Q: How does a small protein grip a surface where oily and aromatic side chains lie among acids and hydroxyls, covering the former without leaving the latter short of hydrogen bonds? That is the problem at this site on the bacterial ribosomal silencing factor RsfS.

The target sequence is: MSKTVLKNLDLIAQTIYDKKGFNILALDVRDFSTMTDFYVIAEGNIDRHVKSIAKTIEEVMTLGGDELLHIEGIKAPDWLVMDYGEIIIHLFIPELRERYALEQLWQQAKIVDLHINVKEN

The starting minibinder, 66 residues long, is: NDLKASGFPPIPPTKDELREKIGDVENITLEEAEDKINELLKEKGFKEKVEFGSYQLKFIIEWLKQ

The predicted pose of the binder on its target:
């Protein structure tokens, strides 16, 4: 894994966490997906929260020099997808996260260790 | 109540229900997958057809292959 991809995974996860996103997971899918090398999967409470998280991710990534290649779900942000090439980000509301992010993906894909700063609740 | 009208949250489809509805995940087109998913959602009480993007459909298909 290149340092740039690992750094971007951590940056995305930190951004999601700071925006009160939750259930943040990064998966190495290089053996399973033709779409990308890594998924980041996370939740926002409601569609507006998901959209807000996505907007902040785009702002942070653009400042870091990474352009968003494609986005889906802006009109119905209960499920929003952001394509950064080697990383695709899936943001869900809880109902859809339960539907599409089951343990079977975790059993076959390697979980990436994320390094984010967590403040004590 | 909003536009949902039912007052009851619909039960989301399980992975097994989606796999059974779609059938041959290896050969299904994205359009066919979207149609079958929406048929299942309607059976489960969803009132509106969901328009999926291609990335969303591909993610679902990859998930069902697992």
């Amino acid at each position: 894994m290149s340092k740039t991809v690992l750094k971007n995974l951590d940056l995305i996860a930190q951004t999601i966490y700071d925006k009160k996103g939750f259930n943040i997971l990064a998966l190495d899918v290089r053996d399973f997906s033709t779409m990308t090398d890594f998924y980041v999967i996370a939740e926002g409470n409601i569609d507006r929260h998901v959209k807000s998280i996505a907007k902040t991710i785009e702002e942070v990534m653009t400042l870091g020099g990474d352009e968003l290649l494609h986005i889906e779900g802006i009109k119905a942000p209960d499920w929003l997808v952001m394509d950064y090439g080697e990383i695709i980000i899936h943001l869900f509301i809880p109902e859809l996260r339960e539907r599409y992010a089951l343990e079977q993906l975790w059993q076959q894909a390697k979980i990436v260790d994320l390094h984010i700063n967590v403040k004590e609740n | 109540n909003d536009l949902k009208a039912s007052g009851f949250p619909p039960i989301p489809p399980t992975k097994d229900e989606l796999r059974e509805k779609i059938g041959d995940v290896e050969n299904i087109t994205l359009e066919e997958a979207e149609d079958k998913i929406n048929e299942l959602l309607k059976e489960k009480g969803f009132k509106e057809k969901v328009e999926f993007g291609s990335y969303q459909l591909k993610f679902i298909i990859e998930w069902l292959k697992q």

A: Single mutations let us examine it, each compared with the working design, meaning the best so far. The structures and the effects on binding are all computed predictions, with no laboratory measurement behind them.

Q: The first trial is G to S at position 53, in the loop just before the binder's third helix. What happens?

A: It comes out behind in the prediction. The glycine only grazes target E72, and with serine no reliable arrangement of the complex emerges. Glycine allows backbone angles that other residues resist, which this turn may need.

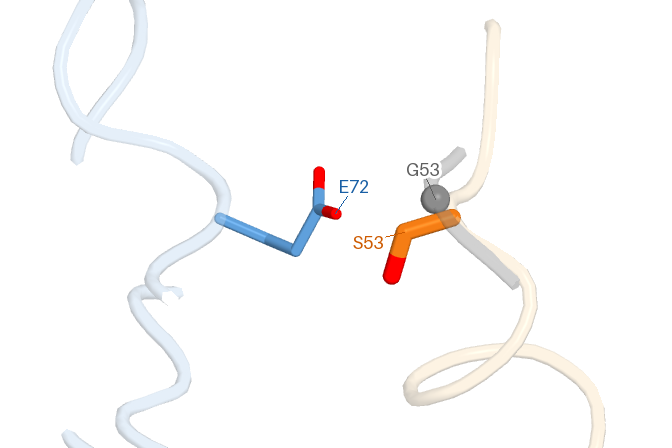
G to S at position 53 is shown near target E72, with the old side chain gray, the new one orange and target residues blue. In every panel, a dashed line is a polar contact in that particular model; a bond that most other predictions lack is treated as absent in the text.

Q: What about Y to M at position 55, in the third helix?

A: The calculation disfavors it. The tyrosine rests against target M35, H70, E72, V81, D83 and I88, and hydrogen bonds to D83 and, through its backbone, E72. The methionine version cannot be placed with confidence, plausibly because it lacks both the broad ring and the hydroxyl.

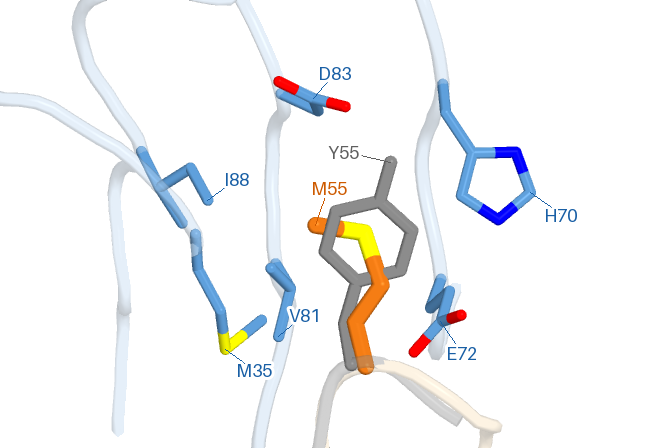
Y to M at position 55 is shown among target M35, H70, E72, V81, D83 and I88.

Q: And E to Q at position 34, in the second helix?

A: This comes out ahead in the prediction and enters the working design. Neither residue has a lasting contact with the target. Elsewhere, binder P13 gains a backbone hydrogen bond to target R99, while binder F59 loses target Y39 and binder E62 loses target S33. These contacts do not explain the gain.

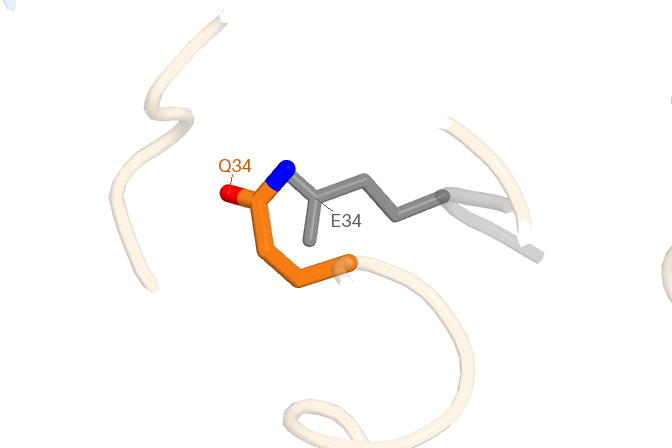
E to Q at position 34 is shown, with no target residue near enough to draw.

Q: How does P to E at position 13, in the binder's opening loop, fare?

A: The modelled interaction gets weaker. Proline's backbone hydrogen bond to target R99 disappears, glutamate finds no steady partner, and the binder shifts. Proline's rigid ring may help hold this loop against the target.

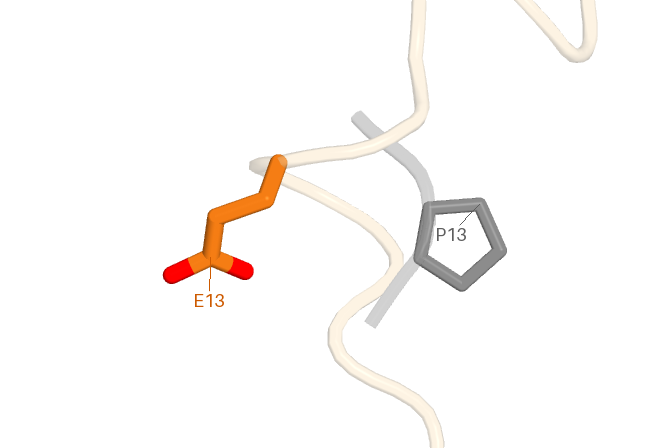
P to E at position 13 is shown with the old binder overlaid on the new pose and no target residue in drawing range.

Q: What does Q to P at position 56, early in the third helix, do?

A: It is far inferior by the score. The glutamine lies against target W79 and hydrogen bonds to that residue's backbone, while its own backbone bonds to target E72. Proline yields no dependable complex, probably because it has neither a backbone NH nor a side-chain amide to donate hydrogen bonds.

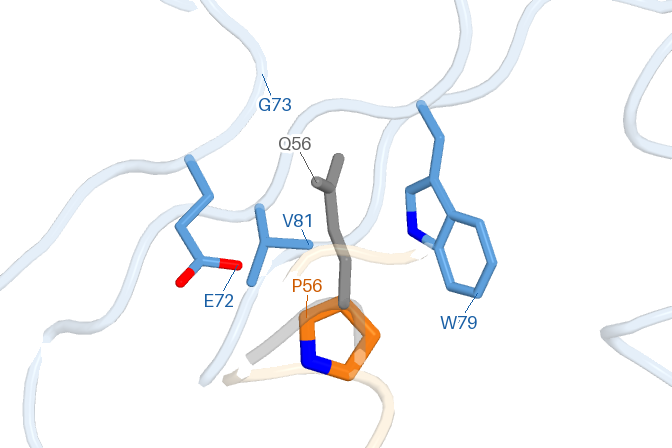
Q to P at position 56 is shown beside target E72, G73, W79 and V81.

Q: Farther along that helix, what comes of E to D at position 62?

A: It is disfavored by the calculation. Glutamate only brushes target L105 here, whereas aspartate hydrogen bonds to target S33 and Y39 and touches W106. The binder moves, and its F59 gains target Y39 and I41 but loses Y100. The new contacts look useful, so they leave the decline unexplained.

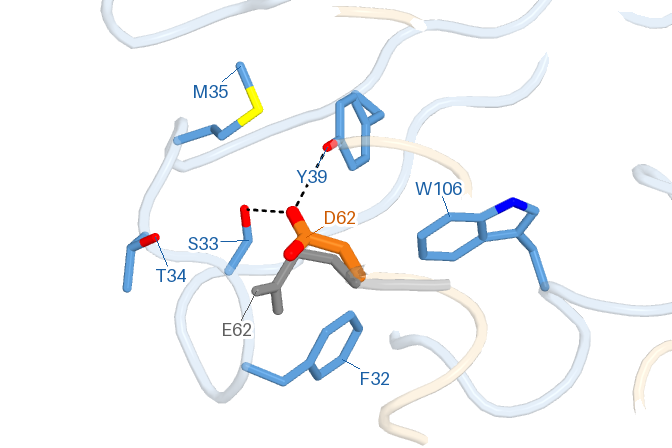
E to D at position 62 is shown near target S33, Y39 and W106, with the old binder overlaid on the new pose.

Q: And next door, W to F at position 63?

A: The modelled interaction gets much stronger, and F63 joins Q34 in the working design. Tryptophan leans on target Y100, but phenylalanine settles among target L27, V29, F32, Y39, L105 and W106. The smaller ring seems to fit a hydrophobic pocket that tryptophan does not enter. As the binder repositions, its P12 meets target Y100 and A101, and its P13 backbone bond switches from target R99 to Q104.

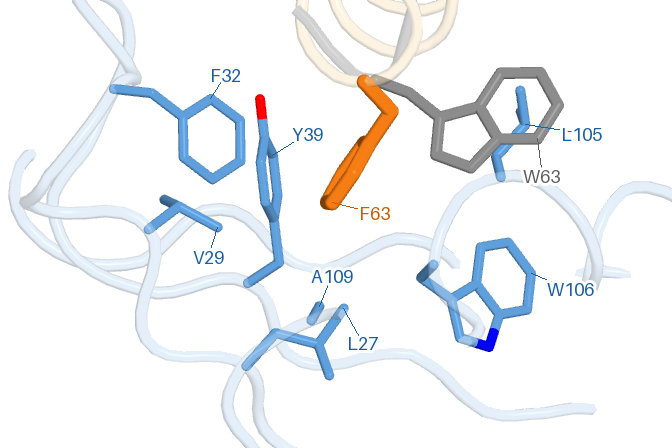
W to F at position 63 is shown among target L27, V29, F32, Y39, L105 and W106, with the old binder overlaid on the new pose.

Q: One helical turn back, what about F to L at position 59?

A: That comes out far behind in the prediction. Phenylalanine nestles among target Y39, I41, W79, H90, L105 and W106, and leucine leaves the binder without a trustworthy placement. Such aromatic surroundings probably call for a large, flat ring.

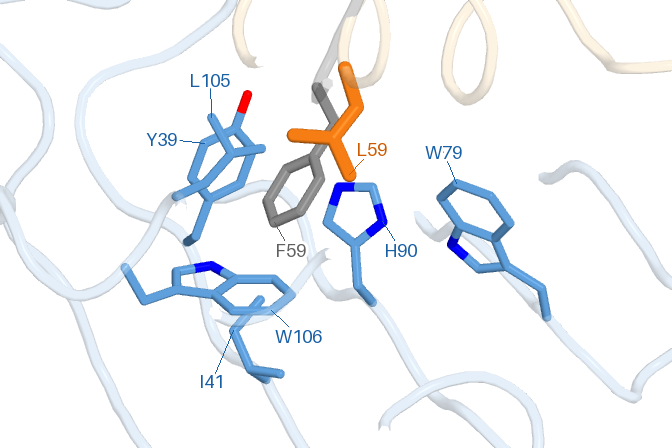
F to L at position 59 is shown among target Y39, I41, W79, H90, L105 and W106.

Q: And F to I at position 59?

A: It is inferior to the working design by the score. Isoleucine keeps target W79 and L105 and adds L102, but gives up Y39, I41, H90 and W106. The binder shifts, returning its P13 backbone bond to target R99. Like leucine, isoleucine apparently cannot fill the ring's space.

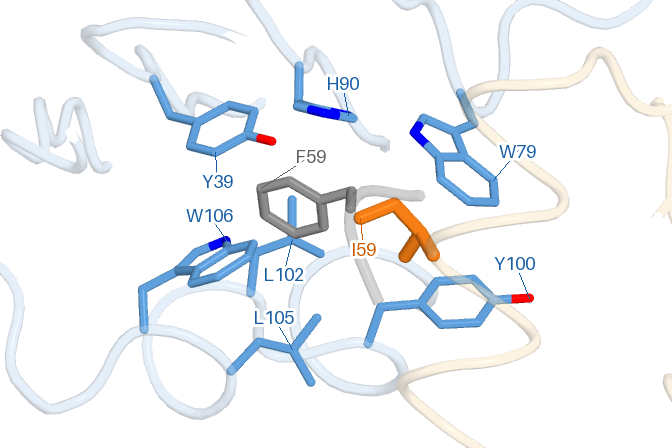
F to I at position 59 is shown with target Y39, W79, H90, L102, L105 and W106.

Q: What does Y to M at position 55 do in the present working design?

A: Here the calculation strongly disfavors it. Tyrosine has the same partners as before, including its hydrogen bond to target D83, and methionine again gives no reliable complex. Losing in both settings suggests that the tyrosine is an anchor.

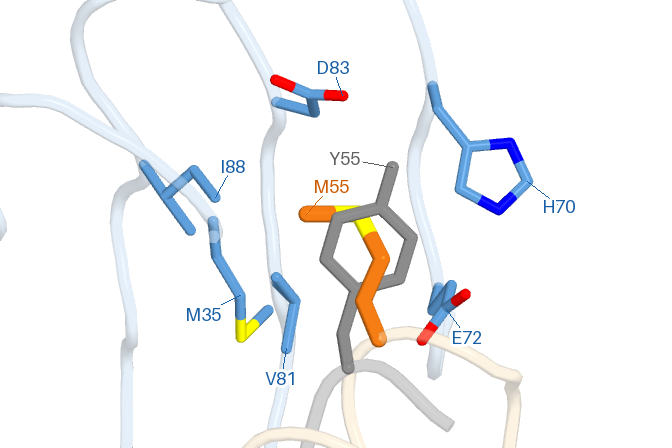
Y to M at position 55 is shown against target M35, H70, E72, V81, D83 and I88.

Q: At the binder's C-terminus, how does Q to I at position 66 turn out?

A: The modelled interaction gets much weaker. Glutamine lies against target F32, while isoleucine goes to target L105. The binder moves, and its P13 and K15 lose their backbone hydrogen bonds to target Q104. An oily terminus may encourage a different seating at their expense.

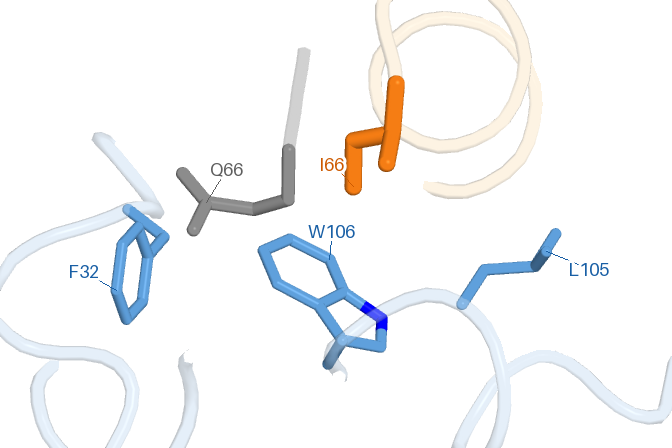
Q to I at position 66 is shown near target F32, L105 and W106.

Q: What about V to Y at position 50, in the loop between the second and third helices?

A: By the score it is far inferior. Valine touches target Y100, whereas tyrosine merely skims target A76, and the displaced binder loses the same bonds to target Q104. The ring is probably too bulky for the space valine occupies.

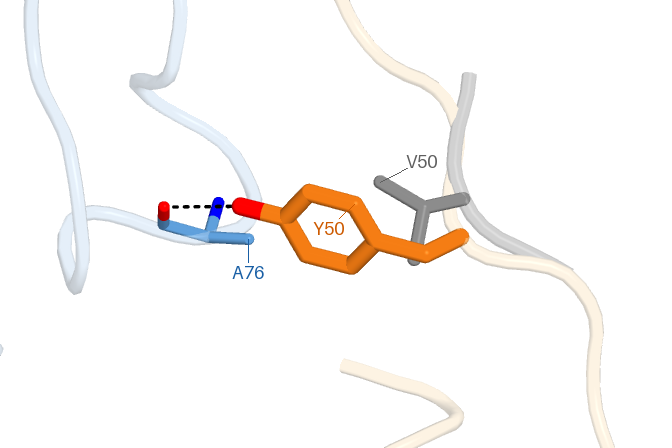
V to Y at position 50 is shown near target A76, with the old binder overlaid on the new pose.

Q: What follows from F to L at position 63?

A: It falls far behind in the prediction. Leucine contacts target Y100, L102 and L105, keeping only L105 from phenylalanine's pocket, and the binder slides off target Q104. With tryptophan also inferior, this position appears to need a particular size and shape as well as hydrophobicity.

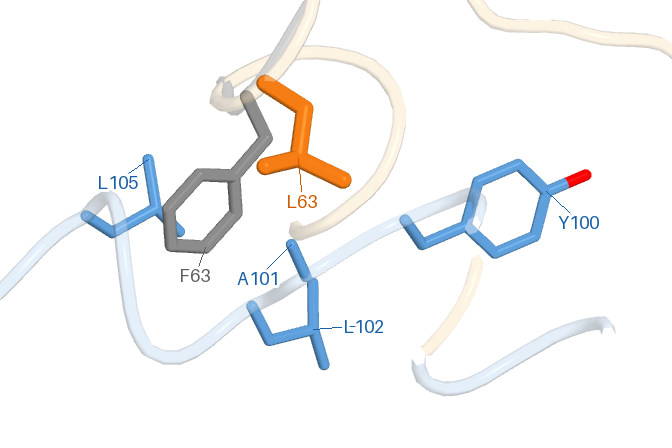
F to L at position 63 is shown near target Y100, A101, L102 and L105, with the old binder overlaid on the new pose.

Q: And K to L at position 58, in the third helix?

A: It is heavily disfavored by the calculation. Both side chains touch target M35, yet the binder reorients: its F8 meets target D78, W79 and L96, while its P12 leaves target Y100 and A101. The local contact does not account for the loss, though lysine's charge might matter.

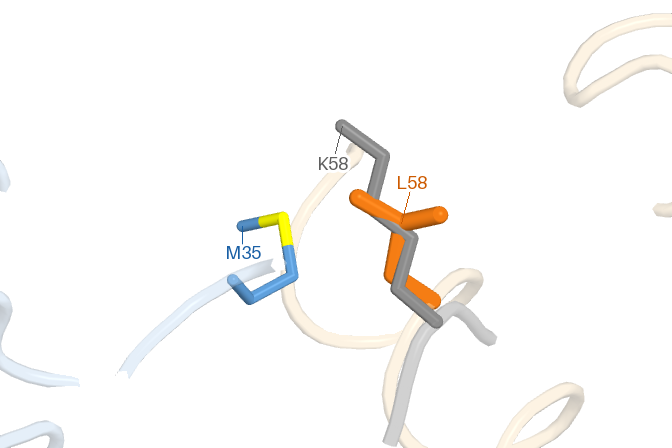
K to L at position 58 is shown beside target M35.

Q: How does Q to F at position 56 do?

A: The modelled interaction becomes far weaker. Glutamine's hold on target E72 and W79 gives way to an uncertain placement. Phenylalanine, like proline, has no side-chain donor for the backbone of target W79, so that bond may be important, and the ring could also crowd the site.

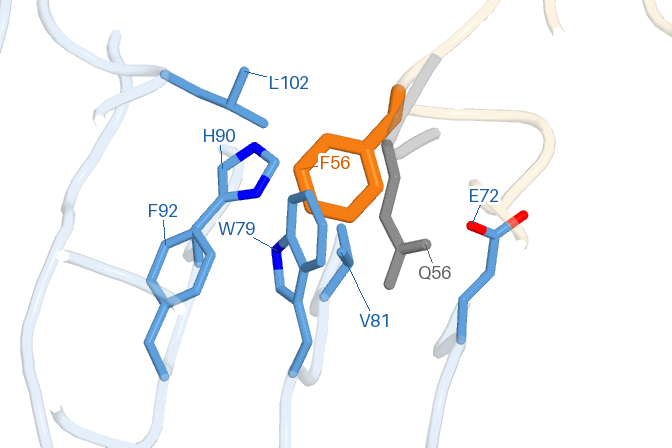
Q to F at position 56 is shown among target E72, W79, V81, H90, F92 and L102.

Q: In the second helix, what about L to S at position 41?

A: The prediction puts it far behind. Leucine rests on target Y100, and serine makes no persistent contact. The binder shifts, with its P12 leaving that tyrosine and its F63 moving onto it. A small polar residue presumably breaks up the hydrophobic cover around target Y100.

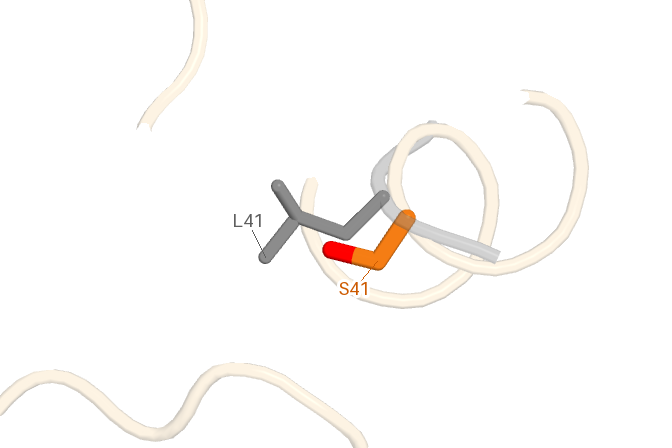
L to S at position 41 is shown with the old binder overlaid on the new pose and no target residue close enough to draw.

Q: What is the result of K to M at position 58?

A: It is much inferior by the score. Methionine keeps the contact with target M35, but the binder moves and its opening loop trades contacts with target Y100, A101 and Q104 for L96 and R99. Both uncharged replacements lose, hinting at a role for the charge, although no salt bridge appears to confirm it.

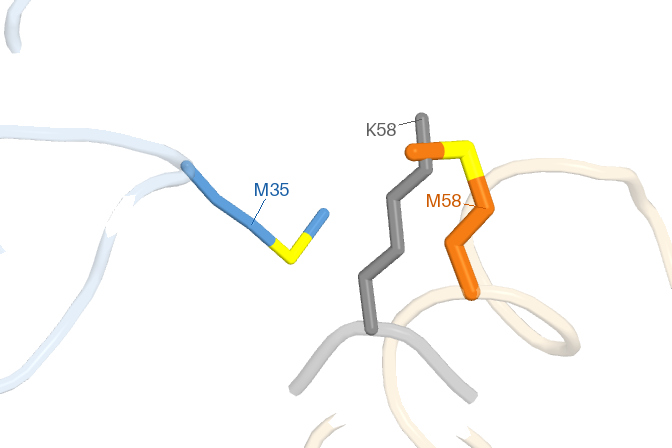
K to M at position 58 is shown next to target M35.

Q: And E to D at position 62, now with F63 in the binder?

A: This time it is favored by the calculation and is carried forward. Glutamate here already hydrogen bonds to target S33 and Y39 and touches S33 and M35. Aspartate keeps those contacts but drops the bonds to the backbone of target T34 and M35. Meanwhile binder K65 gains a hydrogen bond to target T34, binder K15 meets target L105, and binder Q66 meets target Q108. The shorter acid may let the helix settle closer once F63 is seated, which would explain why it loses alongside W63.

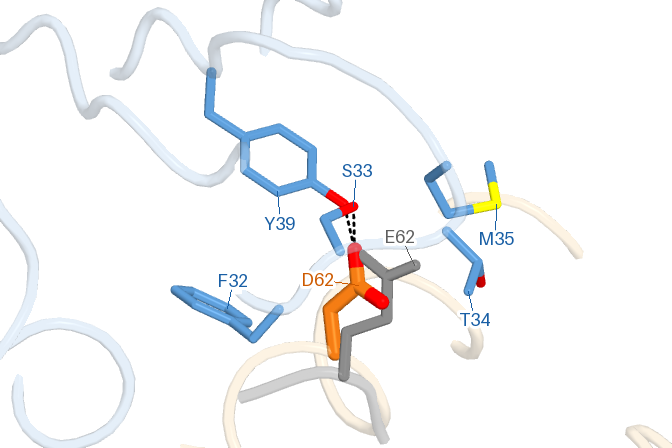
E to D at position 62 is shown with target F32, S33, T34, M35 and Y39.

Q: Which design is best overall?

A: It combines E to Q at position 34, W to F at position 63 and E to D at position 62. It comes out far ahead of the start in the prediction, with a confidently modelled interface.

Its sequence is: NDLKASGFPPIPPTKDELREKIGDVENITLEEAQDKINELLKEKGFKEKVEFGSYQLKFIIDFLKQ

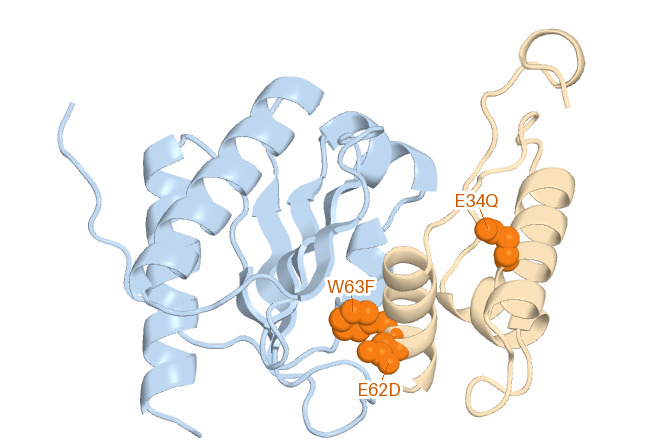
The whole final complex is shown with the target pale blue, the binder pale orange and the side chains that differ from the start as orange spheres.

Q: So what does this target want from a binder?

A: The predictions favor a helix carrying well-fitted rings with polar partners beside them. That means phenylalanine at 59 against target W79 and its neighbors, phenylalanine at 63 in the pocket by target F32 and W106, and tyrosine at 55 reaching target D83. Glutamine at 56 bonds to the backbone of target W79, and an acid at 62 pairs with target S33 and Y39, with aspartate preferred only once F63 is present.

Around that helix, the calculation favors nonpolar binder residues L41 and V50 against target Y100, along with binder P13, G53, K58, Q66 and, for unclear reasons, Q34. It disfavors replacing the rings with aliphatic chains, adding bulk at 50 or 63, putting proline or phenylalanine at 56, and making 58 or 66 oily.